The starting design was a helical minibinder of 65 residues, modelled with its first helix lying across a TetR family transcriptional regulator from Dactylosporangium.

Target sequence: MGHREDLLEGAVRCILEKGYASTTARDIVEASGTNLGSIGYHYGGMANLMAAALERAVEAWGLSLANAIMTAGADGLTGVERFERYFEHMIESVKSQRPLMLATFDAFLQAEHSEPVKLMLVEGMRGARRLWAQVFHGIDGAAEPAKADLVGSFYQALVSGVLTQVLIDADDAPTAQDLSAAVRIVAASF

Starting design: SEEEEDREFQFALARFALSILARRRRRGDPEAEREFVARLRALPPEAREYFARDEEGRRLLRALR

Structure prediction before any mutation:
């Protein structure tokens, strides 16, 4: 397993340092301490190695968000306090883990050409929607699946949209407090 | 209660992490294999009851059988 794992670690590192499109087989061989033949032998080619590396990076991003929420905690927080604290921690994850989030855009582009990458993204978003419903509102997906999917869908859109703004323009992106204020304004129209 | 809500919060996070690891494990990732096994074995009985509420959670619980 030495070279197979080394190749994957090297590929992930290259994607995070210079992006999917700029990563070459030579970059990976240098980063992993392996050789070009190892790519063919262990992965059947560069495309397969890169897909596996994207999957690992995107899954690491999902775990980073889950960890941000765990660090924020739930003790004594309800409603607006919980909303703001979770968004504050997730926004900080973008700022500290930019390359992981950038890899998700590479994965979305590759999903058109890679069924495993597409399925990983579909399953990841499905899991994230269930997580959001639970952590923001205590909605049990087993007991209330339709409600969990509906609320989780809303939060998946909100998290993705906000974190993308932070990724591109952190100085002008909304703060957690801006978001809670905006939700109150919008809710008043319904 | 607050303690009940906090436990379910922690169980939901654990389930999410295990689901991610399960996908990588199925693809033969040895890091994911080690971490999945460790986290699954460390689950307390209440977390297992939480997981057993739906088929996806039950599938995770059965993964080492």
């Amino acid at each position: 397993m030495g070279h197979r794992e080394d190749l994957l670690e090297g590929a992930v590192r290259c994607i995070l340092e210079k992006g999917y499109a700029s990563t070459t087989a030579r970059d990976i061989v240098e980063a992993s301490g392996t050789n070009l033949g190892s790519i063919g032998y262990h992965y059947g080619g560069m495309a397969n190695l890169m897909a596996a590396a994207l999957e690992r990076a995107v899954e690491a991003w999902g775990l980073s968000l889950a960890n941000a929420i765990m660090t924020a905690g739930a003790d004594g927080l309800t409603g607006v306090e919980r909303f703001e604290r979770y968004f504050e921690h997730m926004i900080e994850s973008v700022k500290s883990q930019r390359p992981l989030m950038l890899a998700t855009f590479d994965a979305f582009l590759q999903a058109e050409h890679s069924e495993p990458v597409k399925l990983m993204l579909v399953e990841g978003m499905r899991g994230a929607r269930r997580l959001w419903a639970q952590v923001f509102h205590g909605i049990d997906g087993a007991a209330e699946p339709a409600k969990a999917d509906l609320v989780g869908s809303f939060y998946q859109a909100l998290v993705s949209g906000v974190l993308t703004q932070v990724l591109i323009d952190a100085d002008d992106a909304p703060t957690a407090q801006d978001l809670s204020a905006a939700v109150r304004i919008v809710a008043a129209s319904f | 209660s607050e303690e009940e809500e906090d436990r379910e919060f922690q169980f939901a996070l654990a389930r999410f992490a295990l689901s991610i690891l399960a996908r990588r494990r199925r693809r033969g990732d040895p890091e994911a294999e080690r971490e999945f096994v460790a986290r699954l074995r460390a689950l307390p009985p209440e977390a297992r009851e939480y997981f057993a509420r739906d088929e996806e959670g039950r599938r995770l619980l059965r993964a080492l059988r």

The middle of that helix formed a hydrophobic strip. Binder F9 and L13 rested on a target patch that included I69 and M70, binder F16 lay against target A66, G127, A128 and L131, and binder I20 covered target E59, G62 and L63. Charged residues flanked the strip. At one end, binder E2 and D6 sat near the target loop carrying D75, and at the other, binder R23, R24 and R27 formed salt bridges with target E59. All structures and outcomes here were computed rather than measured, so the effects on binding are best taken as plausible guesses.

The first variant, L13R, scored far below the starting design. In the middle of helix 1, the leucine had nestled among target A66, I69, M70 and L131, and with arginine there the binder could not be placed reliably. This hydrophobic patch probably offered nothing to compensate for burying a charge.

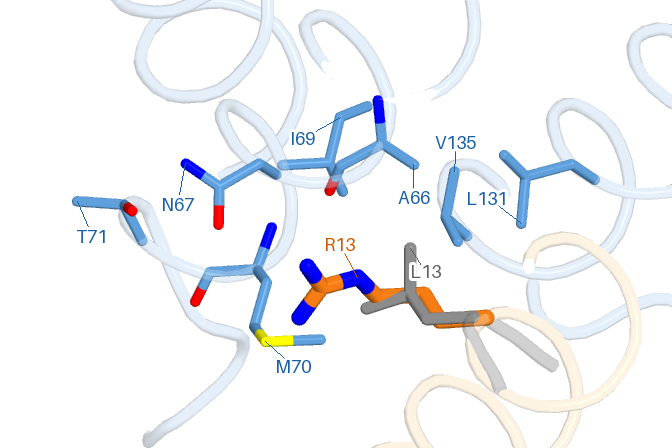
L13R overlaid on the earlier pose near target A66, I69, M70 and L131, with the old side chain in gray, the new one in orange and target residues in blue. The close-ups each come from a single predicted structure, whose polar contacts are dashed; the discussion ignores those that don't recur across predictions.

Q10M was predicted to be neutral. The glutamine on helix 1 had only grazed target M70, whereas methionine lay against both M70 and G73. The added contact brought no evident gain, and the starting sequence remained the working design.

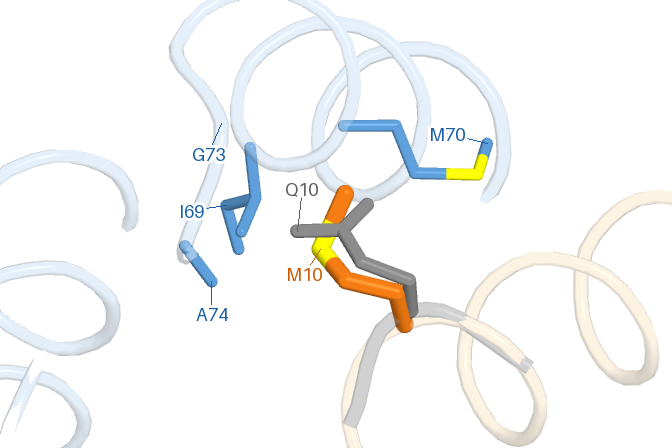
Q10M beside target M70 and G73, with the old binder overlaid on the new pose.

F16H scored far above the starting design. The phenylalanine had spanned target A66, G127, A128 and L131, while the smaller, more polar histidine touched only L131, and the binder shifted. Near the start of helix 1, binder E2 gained packing against target T78, a hydrogen bond to the backbone of target G79 and a salt bridge with target R82. Meanwhile binder F9 left target G73 and A74, and binder L13 left target A66. The benefit may therefore have come from reseating the helix more than from the histidine's own contact. F16H was carried forward in the working design.

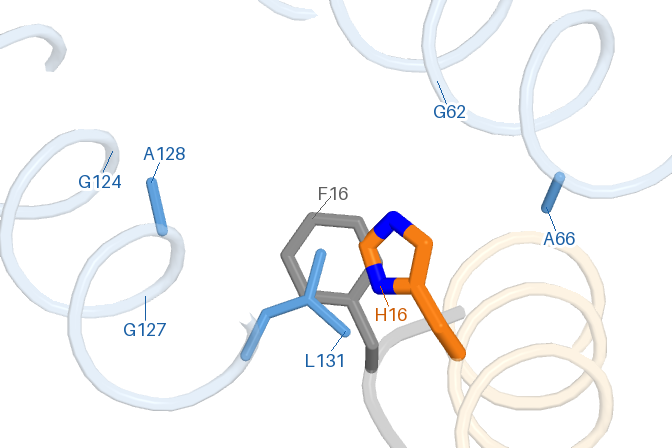
F16H with target A66, G127, A128 and L131.

On that background, R24M was predicted to bind much more weakly. In the shifted pose, this helix 1 arginine sat close to target R56, an apparently unfavorable pairing of like charges. Methionine removed the pairing and packed against R56, but far along the helix, binder D6 lost its packing with target A74 and G76 and its hydrogen bond to the backbone of target D75. A locally sensible change seemed to have disturbed the other end of the interface.

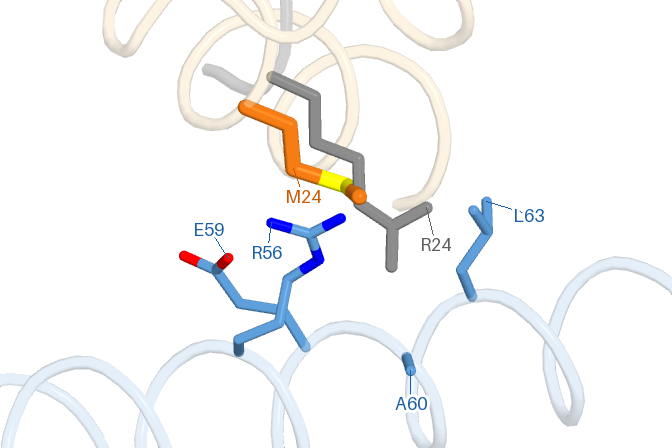
R24M near target R56, E59 and L63.

F9D scored far below the working design. The phenylalanine on helix 1 had fitted among target I69, R82, Y86 and V135, and the aspartate variant had no dependable pose. Although target R82 offered a possible charge partner, a short carboxylate was probably a poor replacement for a broad ring in these largely nonpolar surroundings.

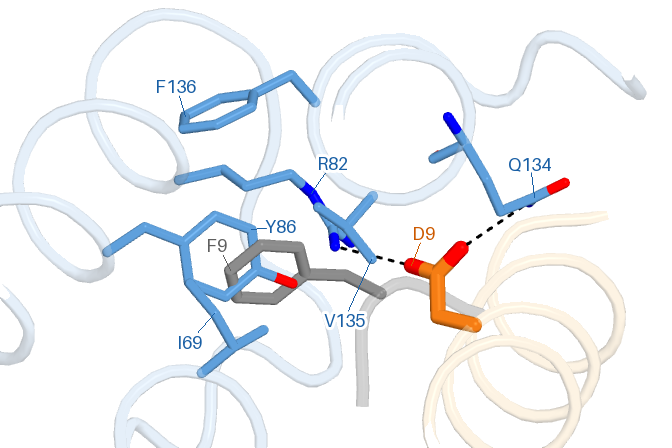
F9D among target I69, R82, Y86 and V135.

R24Y was predicted to be strongly deleterious. Tyrosine removed the positive charge beside target R56, as methionine had, but this time no convincing complex emerged. Neither a flexible neutral chain nor an aromatic one had stood in for the arginine.

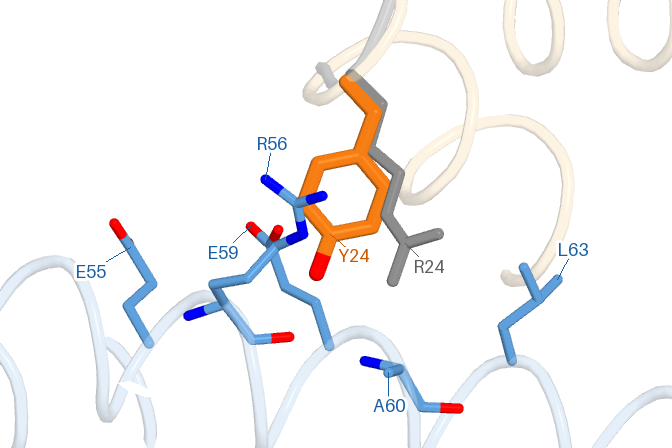
R24Y overlaid on the earlier pose, alongside target E55, R56 and E59.

R39Q, on helix 2, scored far below the working design. The arginine had made a hydrogen bond to target N67, and with glutamine the binder's position became uncertain. Glutamine can also form hydrogen bonds, so the arginine's longer reach or its charge may have been what mattered.

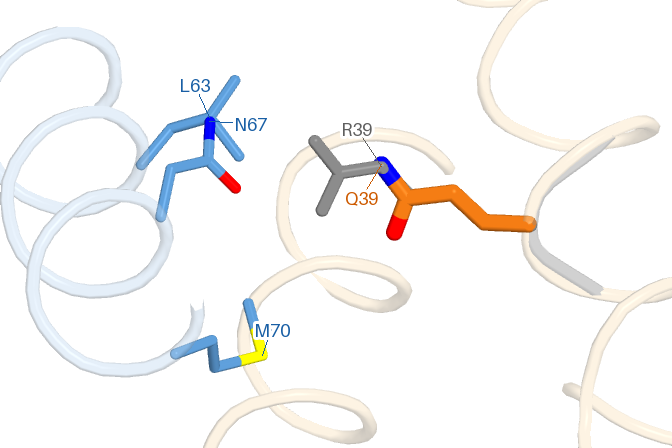
R39Q overlaid on the earlier pose, facing target L63, N67 and M70.

With R27Y, the binder was predicted to bind far more weakly. The arginine, near the end of helix 1, had formed a salt bridge with target E59. Tyrosine could not supply that charge pairing, which may explain why the variant found no reliable placement against this acidic part of the target.

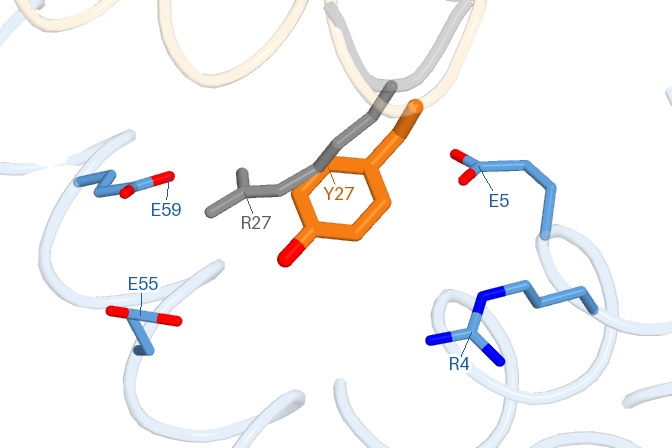
R27Y overlaid on the earlier pose, near target E55 and E59.

R24E scored far below the working design. Reversing the charge might in principle have turned repulsion from target R56 into attraction, yet no trustworthy pose resulted. Target E55 and E59 lay in the same region, so a glutamate may have met more repulsion than it relieved.

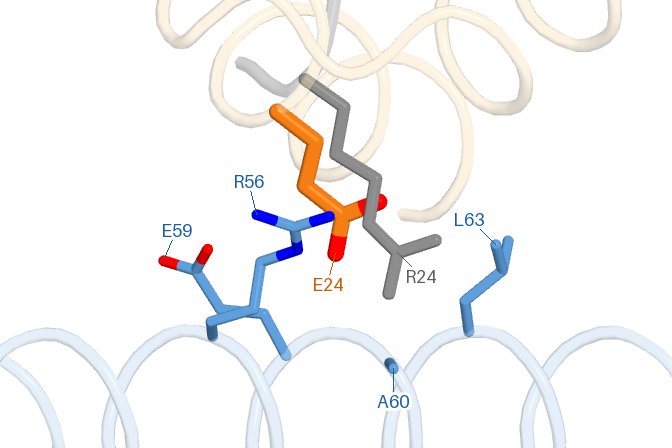
R24E with target R56, E59, A60 and L63.

The mutation R39I was predicted to be highly deleterious. The branched, nonpolar isoleucine could not keep the arginine's hydrogen bond to target N67, and the binding arrangement was left unresolved. Together with the glutamine result, this suggested that the position needed a long, positively charged hydrogen bond donor.

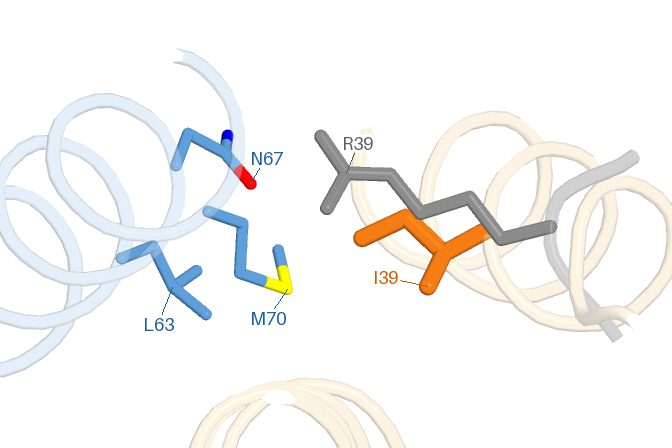
R39I opposite target L63, N67 and M70.

R24D scored far below the working design. Aspartate put a negative charge on a shorter side chain where arginine had neighbored target R56, and again the binder could not be placed with confidence. Methionine, tyrosine, glutamate and aspartate all removed a positive charge, which may have suited the acidic surface around target E59. The arginine's one evident contact in the working design did not itself explain the preference.

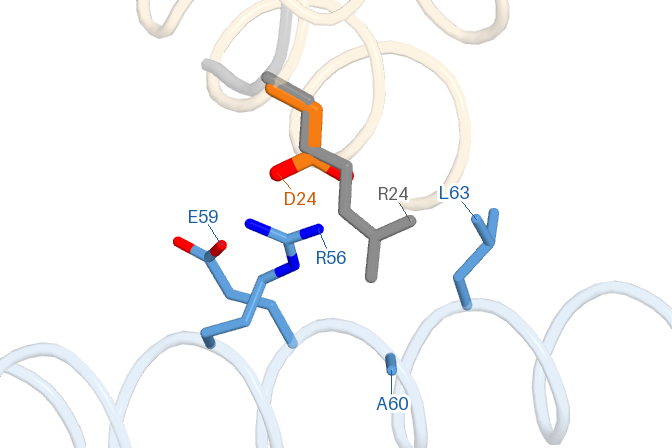
R24D overlaid on the earlier pose, beside target R56 and E59.

F9E was predicted to bind much more weakly. Glutamate reaches farther than aspartate, but it too gave no credible pose in place of the ring's packing against target I69, R82, Y86 and V135. Both acids removed hydrophobic bulk and added a charge, so those two possible costs could not be separated.

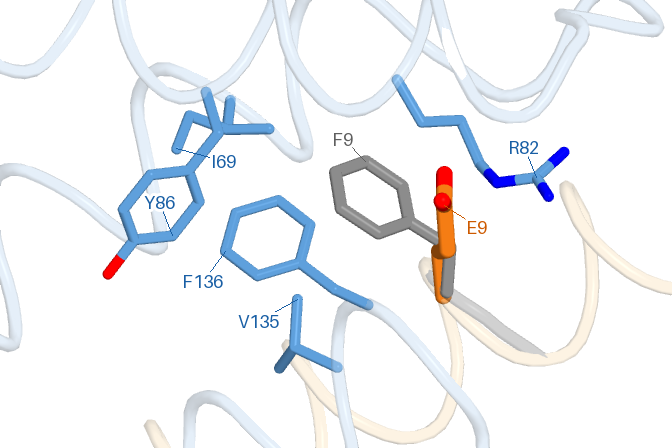
F9E overlaid on the earlier pose, among target I69, R82, Y86 and V135.

Q10E scored below the working design. In the shifted pose, the glutamine lay against target G73 and A74 and made a hydrogen bond to the G73 backbone. Glutamate kept the A74 contact, lost the bond and brought a negative charge close to target D75. Elsewhere, binder E5 gained a backbone hydrogen bond with target R82 and binder F9 reached target A74 and L77, but binder E2 lost its hold on target T78, G79 and R82. The acidic loop apparently suited a neutral amide better than a carboxylate of similar shape.

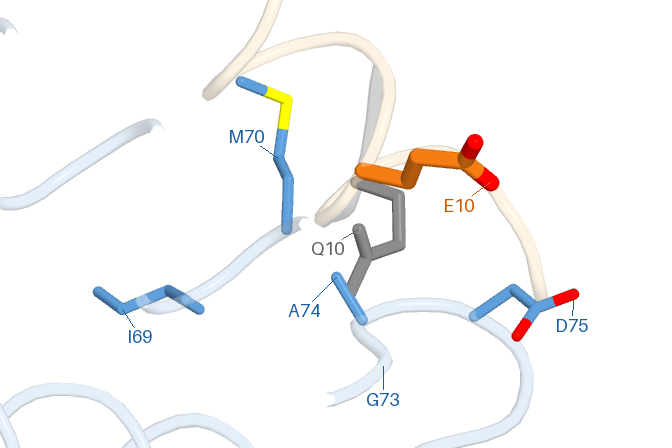
Q10E next to target G73, A74 and D75.

At the same position, Q10T was predicted to be strongly deleterious. Threonine exchanged the glutamine's contacts with target G73 and A74 for a hydrogen bond to target D75. Binder D6 gained a salt bridge with target R82 and binder F9 touched target A74, while binder E2 again let go of target T78, G79 and R82. For both threonine and glutamate, the new contacts seemed not to repay the loss of the existing ones.

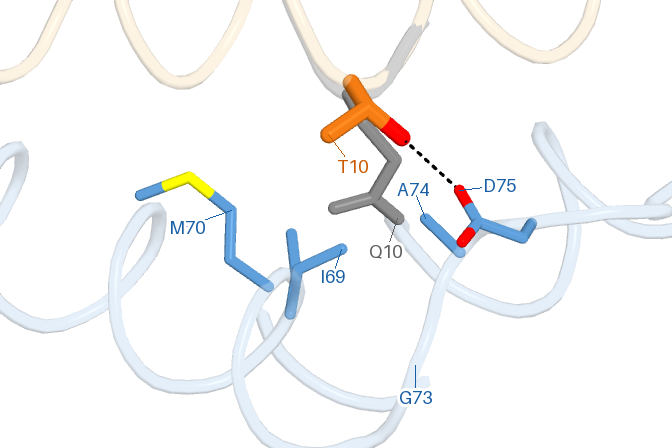
Q10T with target M70, G73, A74 and D75.

A17S scored far below the working design. This helix 1 alanine had only brushed target L63, A66, N67 and M70, yet adding a hydroxyl left the binder without a well-defined pose. Such light contacts did not readily explain so large an effect, though enclosing a polar group without a partner was one possible cost.

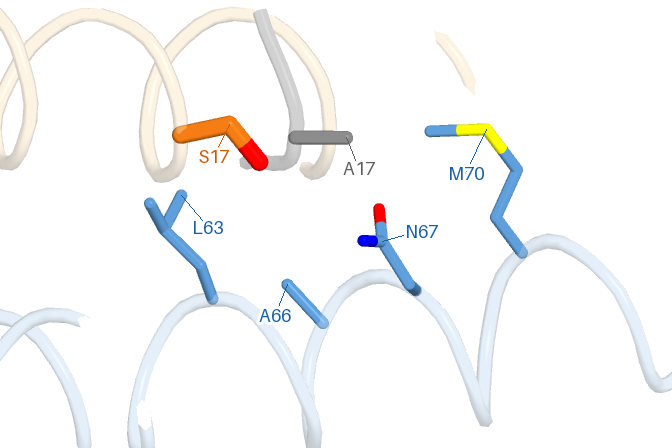
A17S surrounded by target L63, A66, N67 and M70.

A12F was predicted to bind far more weakly. The alanine on helix 1 had sat directly against target Q134 and V135, and no reliable complex was found with phenylalanine. There was probably room for a methyl group here but too little for a ring.

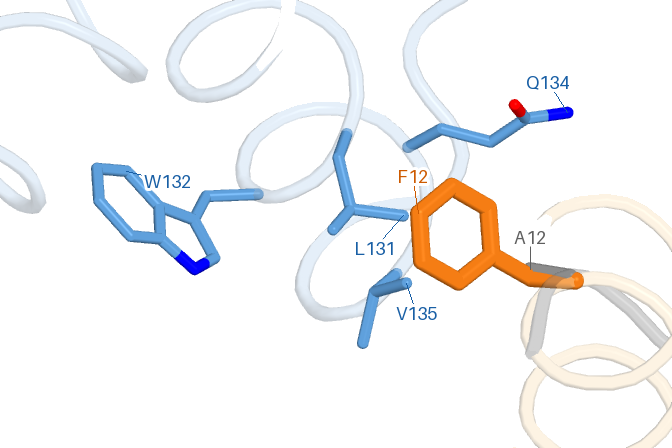
A12F overlaid on the earlier pose, against target L131, Q134 and V135.

D6N scored above the working design. The aspartate, early in helix 1, had packed against target A74, G76, L77 and R82 and made hydrogen bonds to the backbone of target D75, G76 and L77, but its charge lay close to that of D75. Asparagine packed against target A74 and L77, bonded to their backbone and made a hydrogen bond to target R82. Binder Q10 also gained a hydrogen bond to the backbone of target M70. The amide probably helped by removing repulsion while both donating and accepting hydrogen bonds, and the mutation was kept.

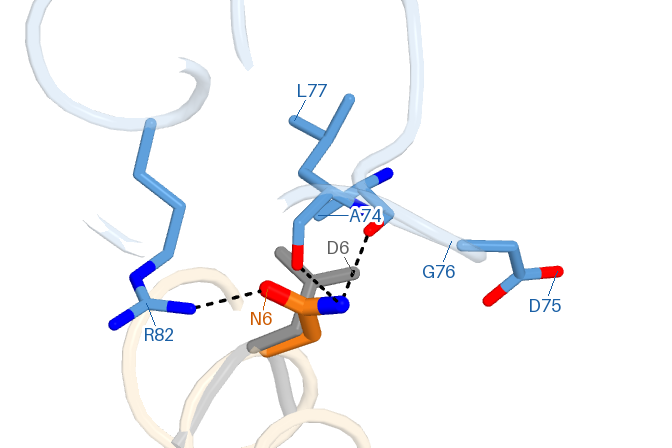
D6N beside target A74, D75, G76, L77 and R82.

The best design overall was thus F16H+D6N, which was predicted to bind much more tightly than the starting design and had a confidently modelled interface.

Final design: SEEEENREFQFALARHALSILARRRRRGDPEAEREFVARLRALPPEAREYFARDEEGRRLLRALR

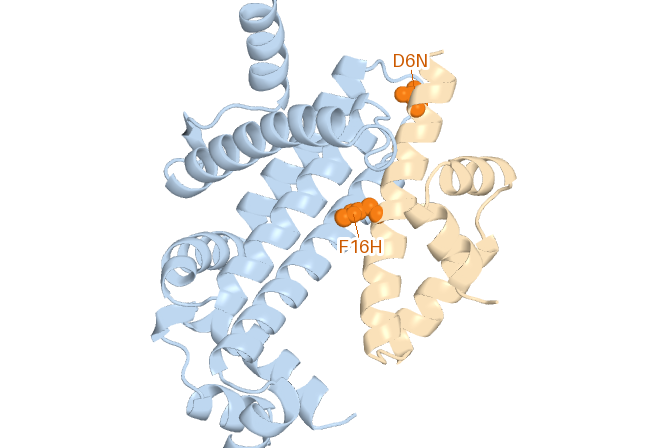
The whole final complex, with the target in pale blue, the binder in pale orange and binder N6 and H16 as orange spheres.

Against this target, the predictions favored a helix with a hydrophobic center and distinct polar ends. In the center, binder F9 and L13 covered the patch formed by target I69, M70, Y86 and V135, and the charged replacements tried there were strongly disfavored. Binder I20 and L21 extended the strip to target L63, although neither was varied. Alanine was preferred to a bulky ring at binder position 12 and to serine at 17, while histidine was preferred to phenylalanine at 16, perhaps for the way it let the helix sit.

Toward the target's D75 loop, the predictions favored neutral amides that could bond to the backbone, binder N6 and Q10, with the acidic binder residues E2 and E5 paired with target R82. At the opposite end they favored arginine at binder positions 24 and 27, near the acidic surface of target E55 and E59, and on helix 2 they favored R39 reaching target N67. The changes to avoid, by these predictions, were putting charge into the hydrophobic center, placing acids at binder positions 6 or 10, enlarging the interface alanines and replacing those arginines, even one that appeared to face a like charge.